Researcher: The target is the outer-membrane lipoprotein carrier protein of Anaerobiospirillum thomasii: MCRLWLLMMIFVSCLTHASVNDDLYKALSMQKAFSADFSQQVTDSKHKIIATSKGSVAFDRLTPGFLMHTTDPDESVIMYKKDGIYFYDAFLNQLTISPVQAFFNSPFALILISDKKELDDYSIKYKDGSYTLIPKKKNADIKSFSLRFDDNVLKQVQAHMTSDDISIYDFINIKDSVDISALDYAFPDDAEIADDR

The starting minibinder is: MLSEEEEEEVLAPFSPVAREVLERMRPFSSEFGVAPLHMYLTRLISEPLAKTSLSEAEQREAKRVIIRRLRREARAERRRERRRRR

Co-folded model of the target and the binder:
């Protein structure tokens, strides 16, 4: 009884792992293009709200492209291009350009995933419309990511940080198409540039 | 752009607060302003500065110096890691 039950638990675990990765990849792949307004809320381990922000986000898997424009309280832009991650901080009037690998530490990198095998870097669980991804390789900043879908539409992204603070992005006004111009941002000509590629 | 010496002059009035912020934020400096951590990290710098008697302009300038230093340190650490992997 115990050994047969243990074998059934091992079998179920392996089957669930493979099925969960396939299901998540399908859900991500169905969203070839996405644009939305977002609100962000950060809570600490005592459930106190310590930060909020608002903005817009767009991505196109085929380009590929990603642009997140935070407009409140302070303006910033995160823009993915094939040649680097562009971060504009309007407060500093500074453009930082980083290797694309810097983007892979964010839950938004999963949105641009092109190969199901990239999910093998995570332990993935599904519950009530949400996929929770725990990095297999230790990450100094993030304990887990969560992606929530409703009717195959991405509705929420959550990051559980190593500090035990939780950052939640909620999406509204969601569209399944993106104008290519929404994936590009014209940075000021006088911005200070810090290029670390 | 300010030299490190000029940065220290801007931060001198805030030295205990600025040092506490720098130490708290240093582990996150490589991820500052990228992905979901951006707004969170910016808040953690601004909140201690807001508890001082300084004007909003002085707080903004201290915040600018702190963020630039954190980013410069993160870039230097990434360069050292790349050299070690060769």
């Amino acid at each position: 009884m115990c050994r047969l039950w243990l074998l059934m638990m091992i079998f179920v675990s392996c089957l669930t792992h493979a099925s969960v990765n396939d299901d998540l990849y399908k859900a991500l792949s169905m969203q070839k293009a996405f644009s939305a307004d977002f609100s962000q809320q950060v809570t600490d381990s005592k459930h106190k709200i310590i930060a909020t922000s608002k903005g817009s986000v767009a991505f196109d898997r085929l380009t590929p492209g990603f642009l997140m424009h935070t407009t409140d309280p302070d303006e910033s832009v995160i823009m993915y291009k094939k040649d680097g991650i562009y971060f504009y901080d309007a407060f500093l009037n500074q453009l930082t350009i980083s290797p694309v690998q810097a983007f892979f530490n964010s839950p938004f990198a999963l949105i641009l995933i092109s190969d199901k095998k990239e999910l093998d870097d995570y332990s993935i669980k599904y519950k009530d419309g949400s996929y929770t991804l725990i990095p297999k390789k230790k990450n100094a900043d993030i304990k887990s990511f969560s992606l929530r879908f409703d009717d195959n539409v991405l509705k929420q992204v959550q990051a559980h940080m190593t500090s035990d603070d939780i950052s939640i992005y909620d999406f509204i006004n969601i569209k399944d198409s993106v104008d290519i111009s929404a994936l590009d941002y014209a940075f000021p000509d006088d911005a200070e540039i810090a290029d670390d590629r | 752009m300010l030299s490190e010496e000029e940065e220290e002059e801007v931060l001198a009035p805030f030295s205990p607060v600025a040092r506490e912020v720098l130490e708290r934020m240093r582990p996150f400096s490589s991820e500052f302003g990228v992905a979901p951590l951006h707004m969170y990290l910016t808040r953690l710098i601004s909140e201690p500065l807001a508890k001082t008697s300084l004007s909003e302009a002085e707080q903004r300038e201290a915040k600018r110096v702190i963020i630039r230093r954190l980013r410069r340190e993160a870039r230097a650490e990434r360069r050292r890691e790349r050299r070690r992997r060769r």

Modeller: Every structure and binding outcome here is predicted; none is measured.

Researcher: Does mutating the binder's alanine 35 to arginine and arginine 64 to asparagine improve the fit?

Modeller: No, predicted binding worsens sharply, with no reliable pose. Ala35, in helix 2, grazes target Ile78 and Tyr169, where arginine may be too bulky. Arg64, in helix 3, lies against target Phe91 and Leu92, which asparagine may cover poorly. The starting design remains the parent.

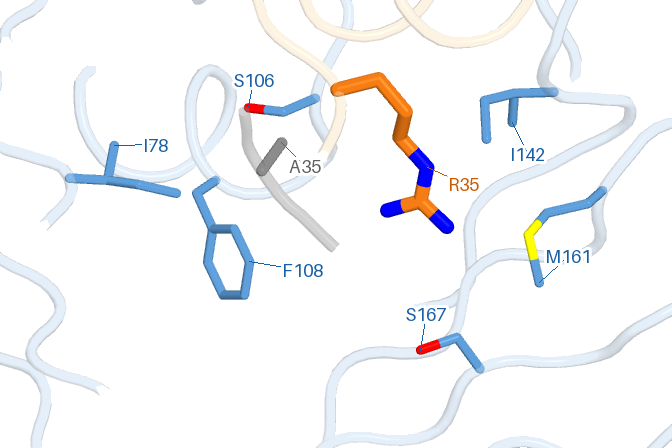
Alanine 35 to arginine, overlaid on the parent's pose near target Ile78 and Phe108, with old side chains gray, new ones orange and target residues blue. Here and below, any dashes link polar atoms that lie close in one sampled model; the text follows the consensus of the predictions, so the two can differ.

Researcher: Can valine 34 to isoleucine with arginine 71 to isoleucine out-bind the parent?

Modeller: No, it is predicted to fall short, and its placement is uncertain. Val34, in helix 2, has no steady contact. Arg71, in helix 3, pairs with target Asp89 and hydrogen-bonds to Gln94. Isoleucine can do neither, though either mutation could be responsible.

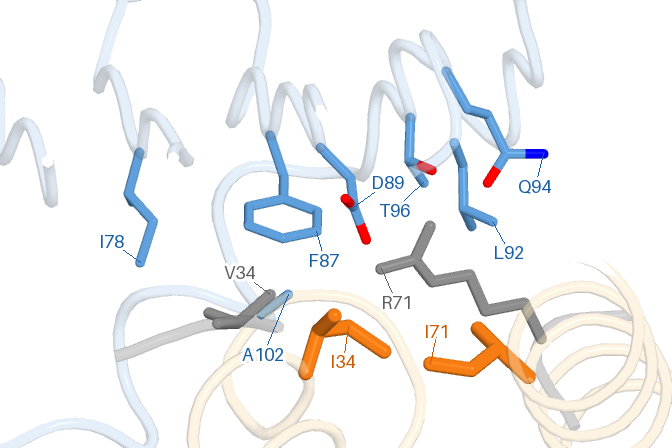
Arginine 71 to isoleucine and valine 34 to isoleucine, overlaid on the parent's pose near target Phe87 and Asp89.

Researcher: Do serine 30 to asparagine and proline 36 to threonine raise affinity?

Modeller: Yes, predicted affinity improves, making this the parent. Loop residue 30, previously without steady contact, hydrogen-bonds to the backbone of target Asn105. Residue 36, in helix 2, shifts from target Tyr169 to Val42. Binder Glu31 gains packing on target Ile78 and Ile85, and binder Phe32 on target Met68, suggesting the segment seats better.

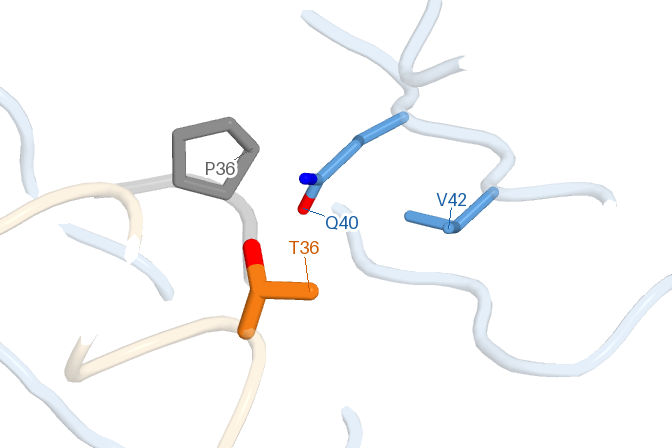
Proline 36 to threonine near target Gln40 and Val42, with the old binder overlaid on the new pose.

Researcher: Imagine the parent with threonine 42 to isoleucine and arginine 64 to phenylalanine. How does affinity compare?

Modeller: It is predicted higher, and both mutations carry forward. Residue 42, in helix 2, only brushes target Asp74 either way. Phe64 keeps arginine's packing on target Phe91 and Leu92, plausibly suiting that hydrophobic pair better. Binder Arg60 also reaches target Phe91, while binder Arg68 leaves target Leu92.

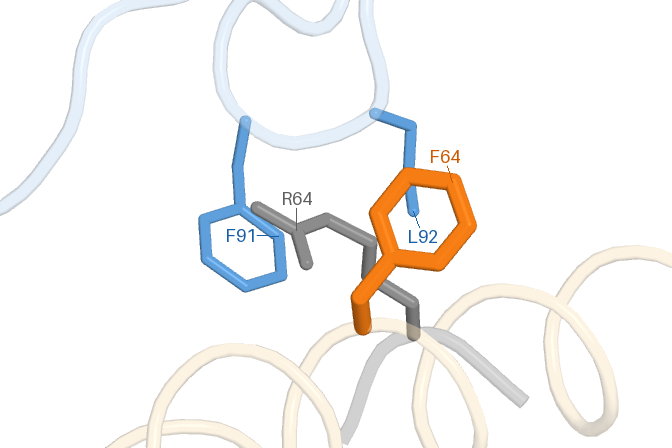
Arginine 64 to phenylalanine beside target Phe91 and Leu92.

Researcher: Histidine 38 to tyrosine with arginine 75 to glutamate: stronger or weaker?

Modeller: Weaker in the prediction, so the parent stays. Tyr38, in helix 2, keeps histidine's hydrogen bond to target Asp89. Residue 75, in helix 3, loses its salt bridge to target Asp196, and reversing the charge there is a plausible cause.

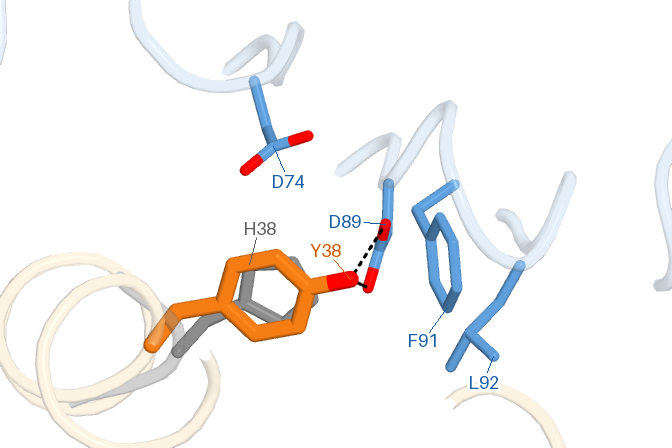
Histidine 38 to tyrosine near target Asp74 and Asp89.

Researcher: Gain, loss or no change from arginine 71 to methionine and arginine 85 to methionine?

Modeller: Essentially no predicted change, so neither is kept. Met71 still touches target Leu92 but gives up Phe87, the Asp89 salt bridge and hydrogen bonds to Gln94 and Thr96, so these look dispensable. Residue 85, ending helix 3, merely skims target Ala140 throughout.

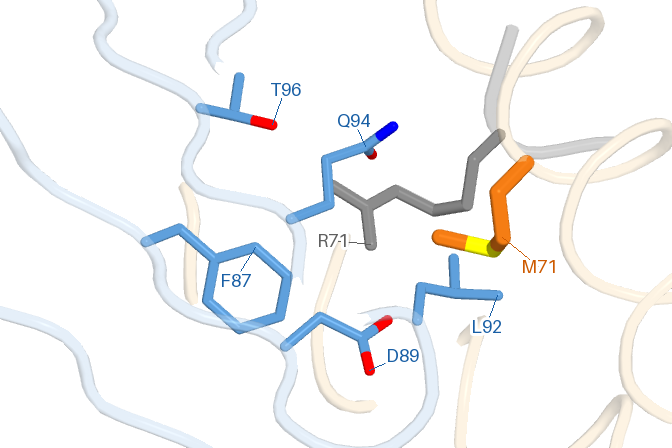
Arginine 71 to methionine near target Asp89 and Leu92.

Researcher: Do tyrosine 40 to arginine and arginine 82 to glutamine improve complementarity?

Modeller: No, modelled binding worsens greatly. Residue 40, in helix 2, trades packing on target Ile50 for a salt bridge with Asp165. Residue 82, in helix 3, loses its hydrogen bond to target Asp196's backbone. The new charge pair apparently cannot repay the losses.

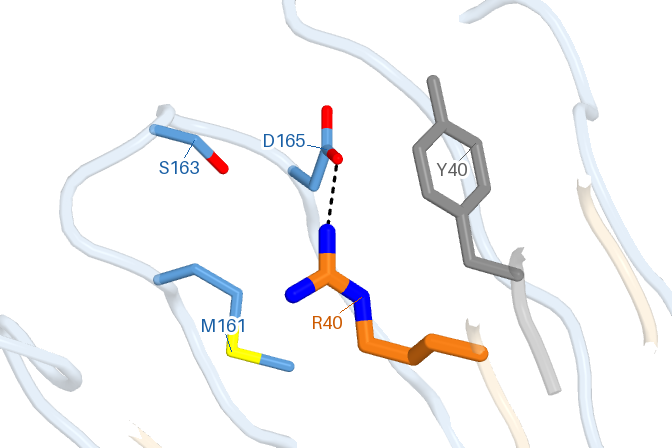
Tyrosine 40 to arginine near target Met161 and Asp165, with the old binder overlaid on the new pose.

Researcher: Can glutamate 31 to asparagine with phenylalanine 32 to isoleucine beat the parent?

Modeller: No, its predicted binding falls far short. In helix 2, Phe32 nestles among target Phe66, Met68, Ile78, Phe103, Ser106 and Phe108; isoleucine reaches only Ile78 and Phe108. Asn31 retains target Phe87 but loses Ile78, Ile85 and the Ser98 hydrogen bond. The shorter side chains probably underfill this largely hydrophobic pocket.

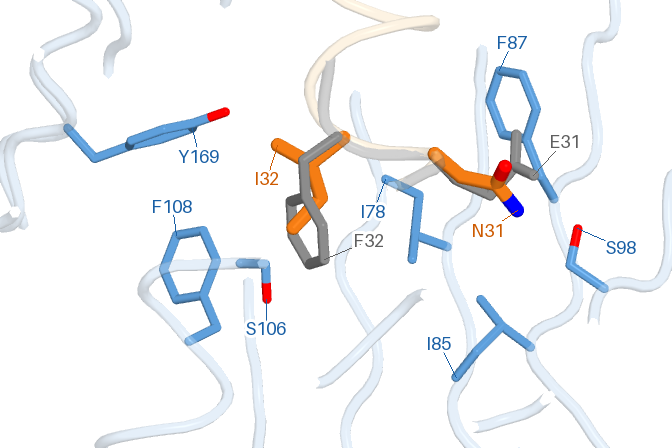
Phenylalanine 32 to isoleucine and glutamate 31 to asparagine near target Ile78, Phe87 and Phe108.

Researcher: Are tyrosine 40 to aspartate and arginine 78 to glutamine an affinity gain?

Modeller: No, they reduce computed affinity. Asp40 still meets target Ile50, but a small, charged group likely suits that hydrocarbon less than a ring does. Binder residue 78, in helix 3, has no steady contact either way. Binder His38 also loses its hydrogen bond to target Asp89.

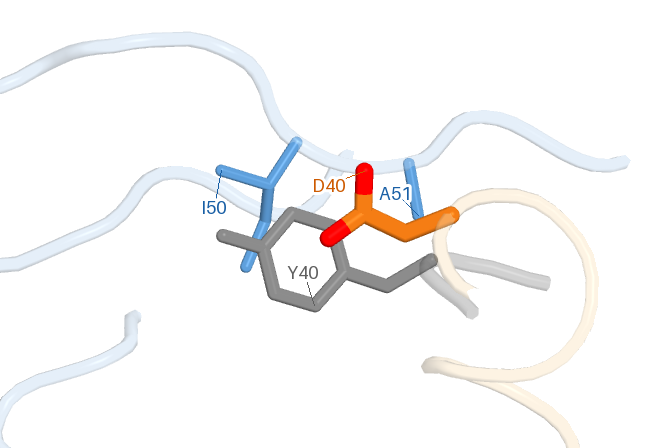
Tyrosine 40 to aspartate beside target Ile50 and Ala51.

Researcher: Suppose we mutate proline 27 to glycine and lysine 63 to phenylalanine. How does affinity compare?

Modeller: It is predicted much lower, with no dependable pose. Pro27 only skirts target Ala140, Asp141 and Thr162, but may stiffen the binder's loop. Lys63, in helix 3, rests on target Phe91; those contacts don't explain why a ring would hurt.

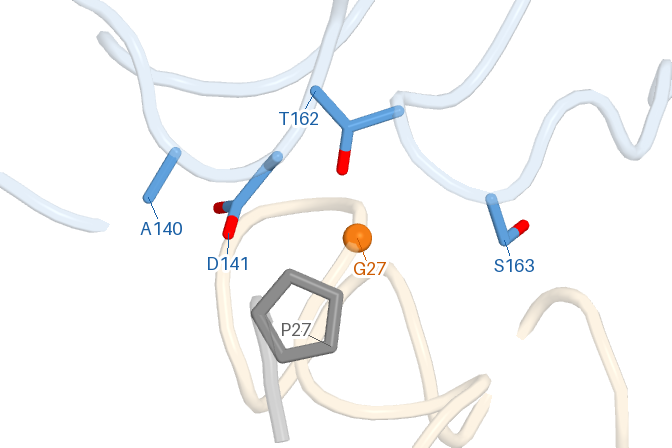
Proline 27 to glycine, overlaid on the parent's pose near target Asp141 and Thr162.

Researcher: Stronger or weaker with proline 27 to valine and arginine 60 to leucine?

Modeller: Much weaker in the model, again without a trustworthy pose. Leucine may lack the reach from helix 3 that lets Arg60 touch target Phe91. Both proline replacements hint that loop rigidity matters, but neither comes alone.

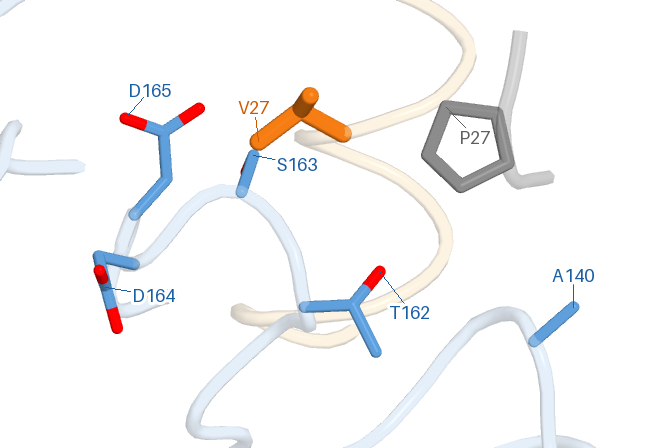
Proline 27 to valine, overlaid on the parent's pose near target Ala140 and Thr162.

Researcher: Glutamate 31 to phenylalanine and arginine 71 to lysine: gain, loss or no change?

Modeller: A large predicted loss, leaving the pose unresolved. Phenylalanine cannot make Glu31's hydrogen bond to target Ser98 and may crowd Ile78 and Phe87. Lysine keeps the charge facing target Asp89, and methionine seems tolerated there, so position 31 is the likelier cause.

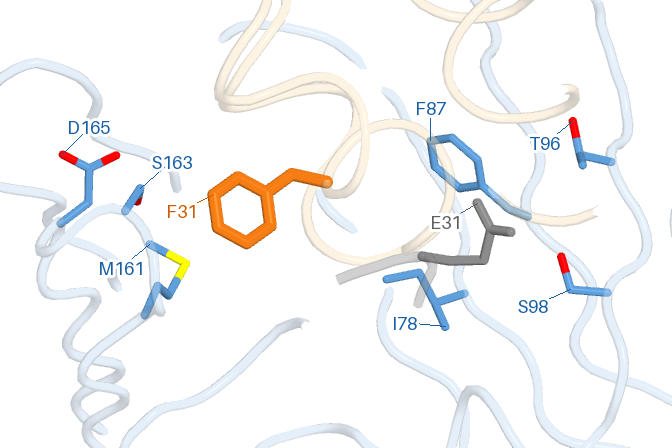
Glutamate 31 to phenylalanine, overlaid on the parent's pose near target Phe87 and Ser98.

Researcher: Do asparagine 30 to arginine and phenylalanine 64 to tyrosine improve the interface?

Modeller: No, expected binding worsens steeply, and no convincing pose emerges. Asn30 fits against target Ala102 and Ser106 and hydrogen-bonds to Asp141, where arginine may be too long. Tyrosine adds a hydroxyl near hydrophobic target Phe91 and Leu92. Either could hurt.

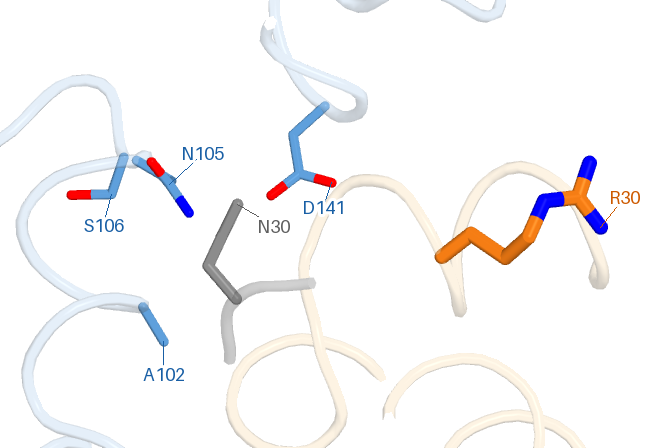
Asparagine 30 to arginine, overlaid on the parent's pose near target Ala102, Ser106 and Asp141.

Researcher: Can methionine 39 to asparagine with arginine 71 to leucine out-bind the parent?

Modeller: Yes, it is predicted to, and becomes the parent. Asn39, in helix 2, keeps target Pro73 but leaves Ser53. Leu71 drops arginine's polar bonds and only grazes target Asp89 and Leu92. Binder His38 gains a hydrogen bond to target Asp74, and binder Arg68 regains target Leu92, so the benefit may be indirect.

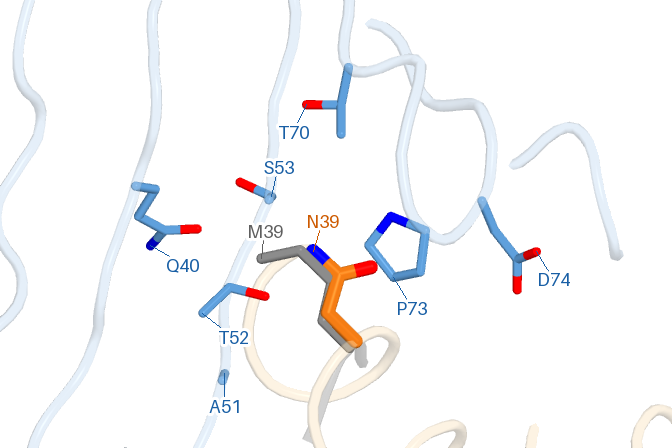
Methionine 39 to asparagine near target Ser53, Pro73 and Asp74.

Researcher: Do leucine 2 to phenylalanine and arginine 79 to leucine increase affinity?

Modeller: Yes, computed affinity improves, and both join the parent. Residue 2, in the opening loop, has no steady contact either way. Leu79, in helix 3, loses the salt bridge to target Asp196 but still leans on it. Binder Arg72 gains one with target Glu192, though the contacts don't clearly explain the improvement.

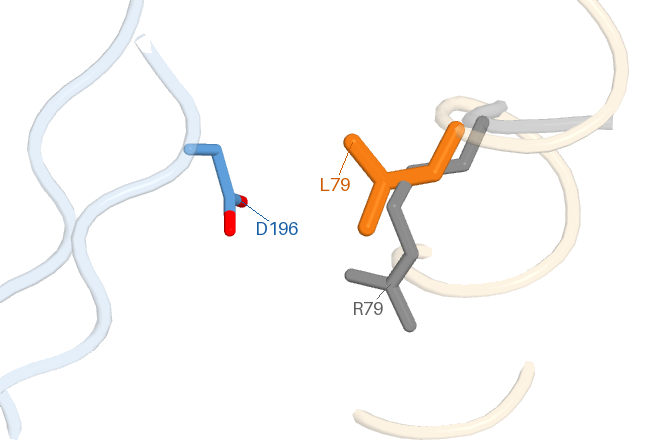
Arginine 79 to leucine beside target Asp196.

Researcher: Picture arginine 43 to lysine with phenylalanine 64 to arginine. How does affinity compare?

Modeller: It is predicted lower, so the parent stays. Residue 43, in helix 2, swaps packing on target Ile50 for a hydrogen bond to Ile49's backbone. Arg64 hydrogen-bonds to target Phe91's backbone but loses Leu92. Hydrophobic packing seems worth more here.

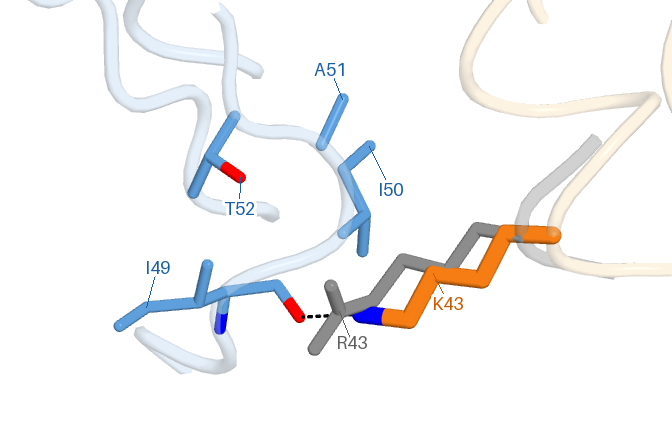
Arginine 43 to lysine near target Ile49 and Ile50.

Researcher: Which design is best overall?

Modeller: The one from step 15, also carrying the mutations of steps 3, 4 and 14. It is predicted to bind far better than the start, with a confidently modelled interface: MFSEEEEEEVLAPFSPVAREVLERMRPFSNEFGVATLHNYLIRLISEPLAKTSLSEAEQREAKFVIIRRLLREARAERLRERRRRR

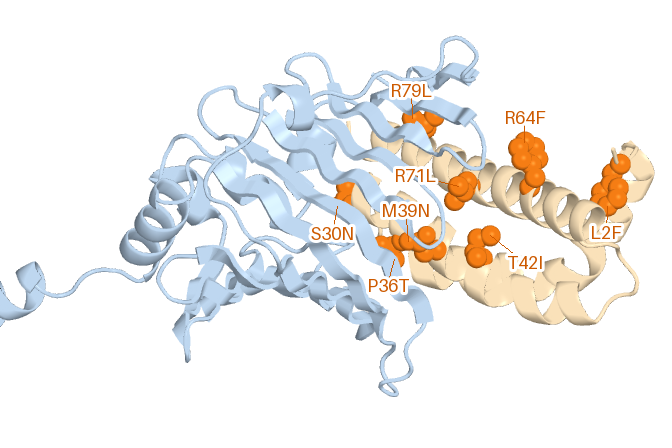
The final complex, target pale blue and binder pale orange, with side chains that differ from the start as orange spheres.

Researcher: What does this target want from a binder?

Modeller: Paired mutations blur individual credit, but the predictions favor Phe32 filling the target's pocket around Phe66, Met68 and Phe108, with Glu31 reaching target Ser98 and a compact, polar Asn30 alongside. They favor Tyr40 and Arg43 packing on target Ile50, hydrophobic Phe64 and Ile67 on target Phe91 and Leu92, and His38 bonding to target Asp74 and Asp89. Arginines at 72, 75 and 82 suit the target's acidic Glu192 and Asp196, while binder positions 71 and 79 accept leucine.

They disfavor designs that shrink binder residue 32, replace Pro27 or Glu31, put arginine at 30 or 35, charge position 40, make 64 polar or make 75 acidic.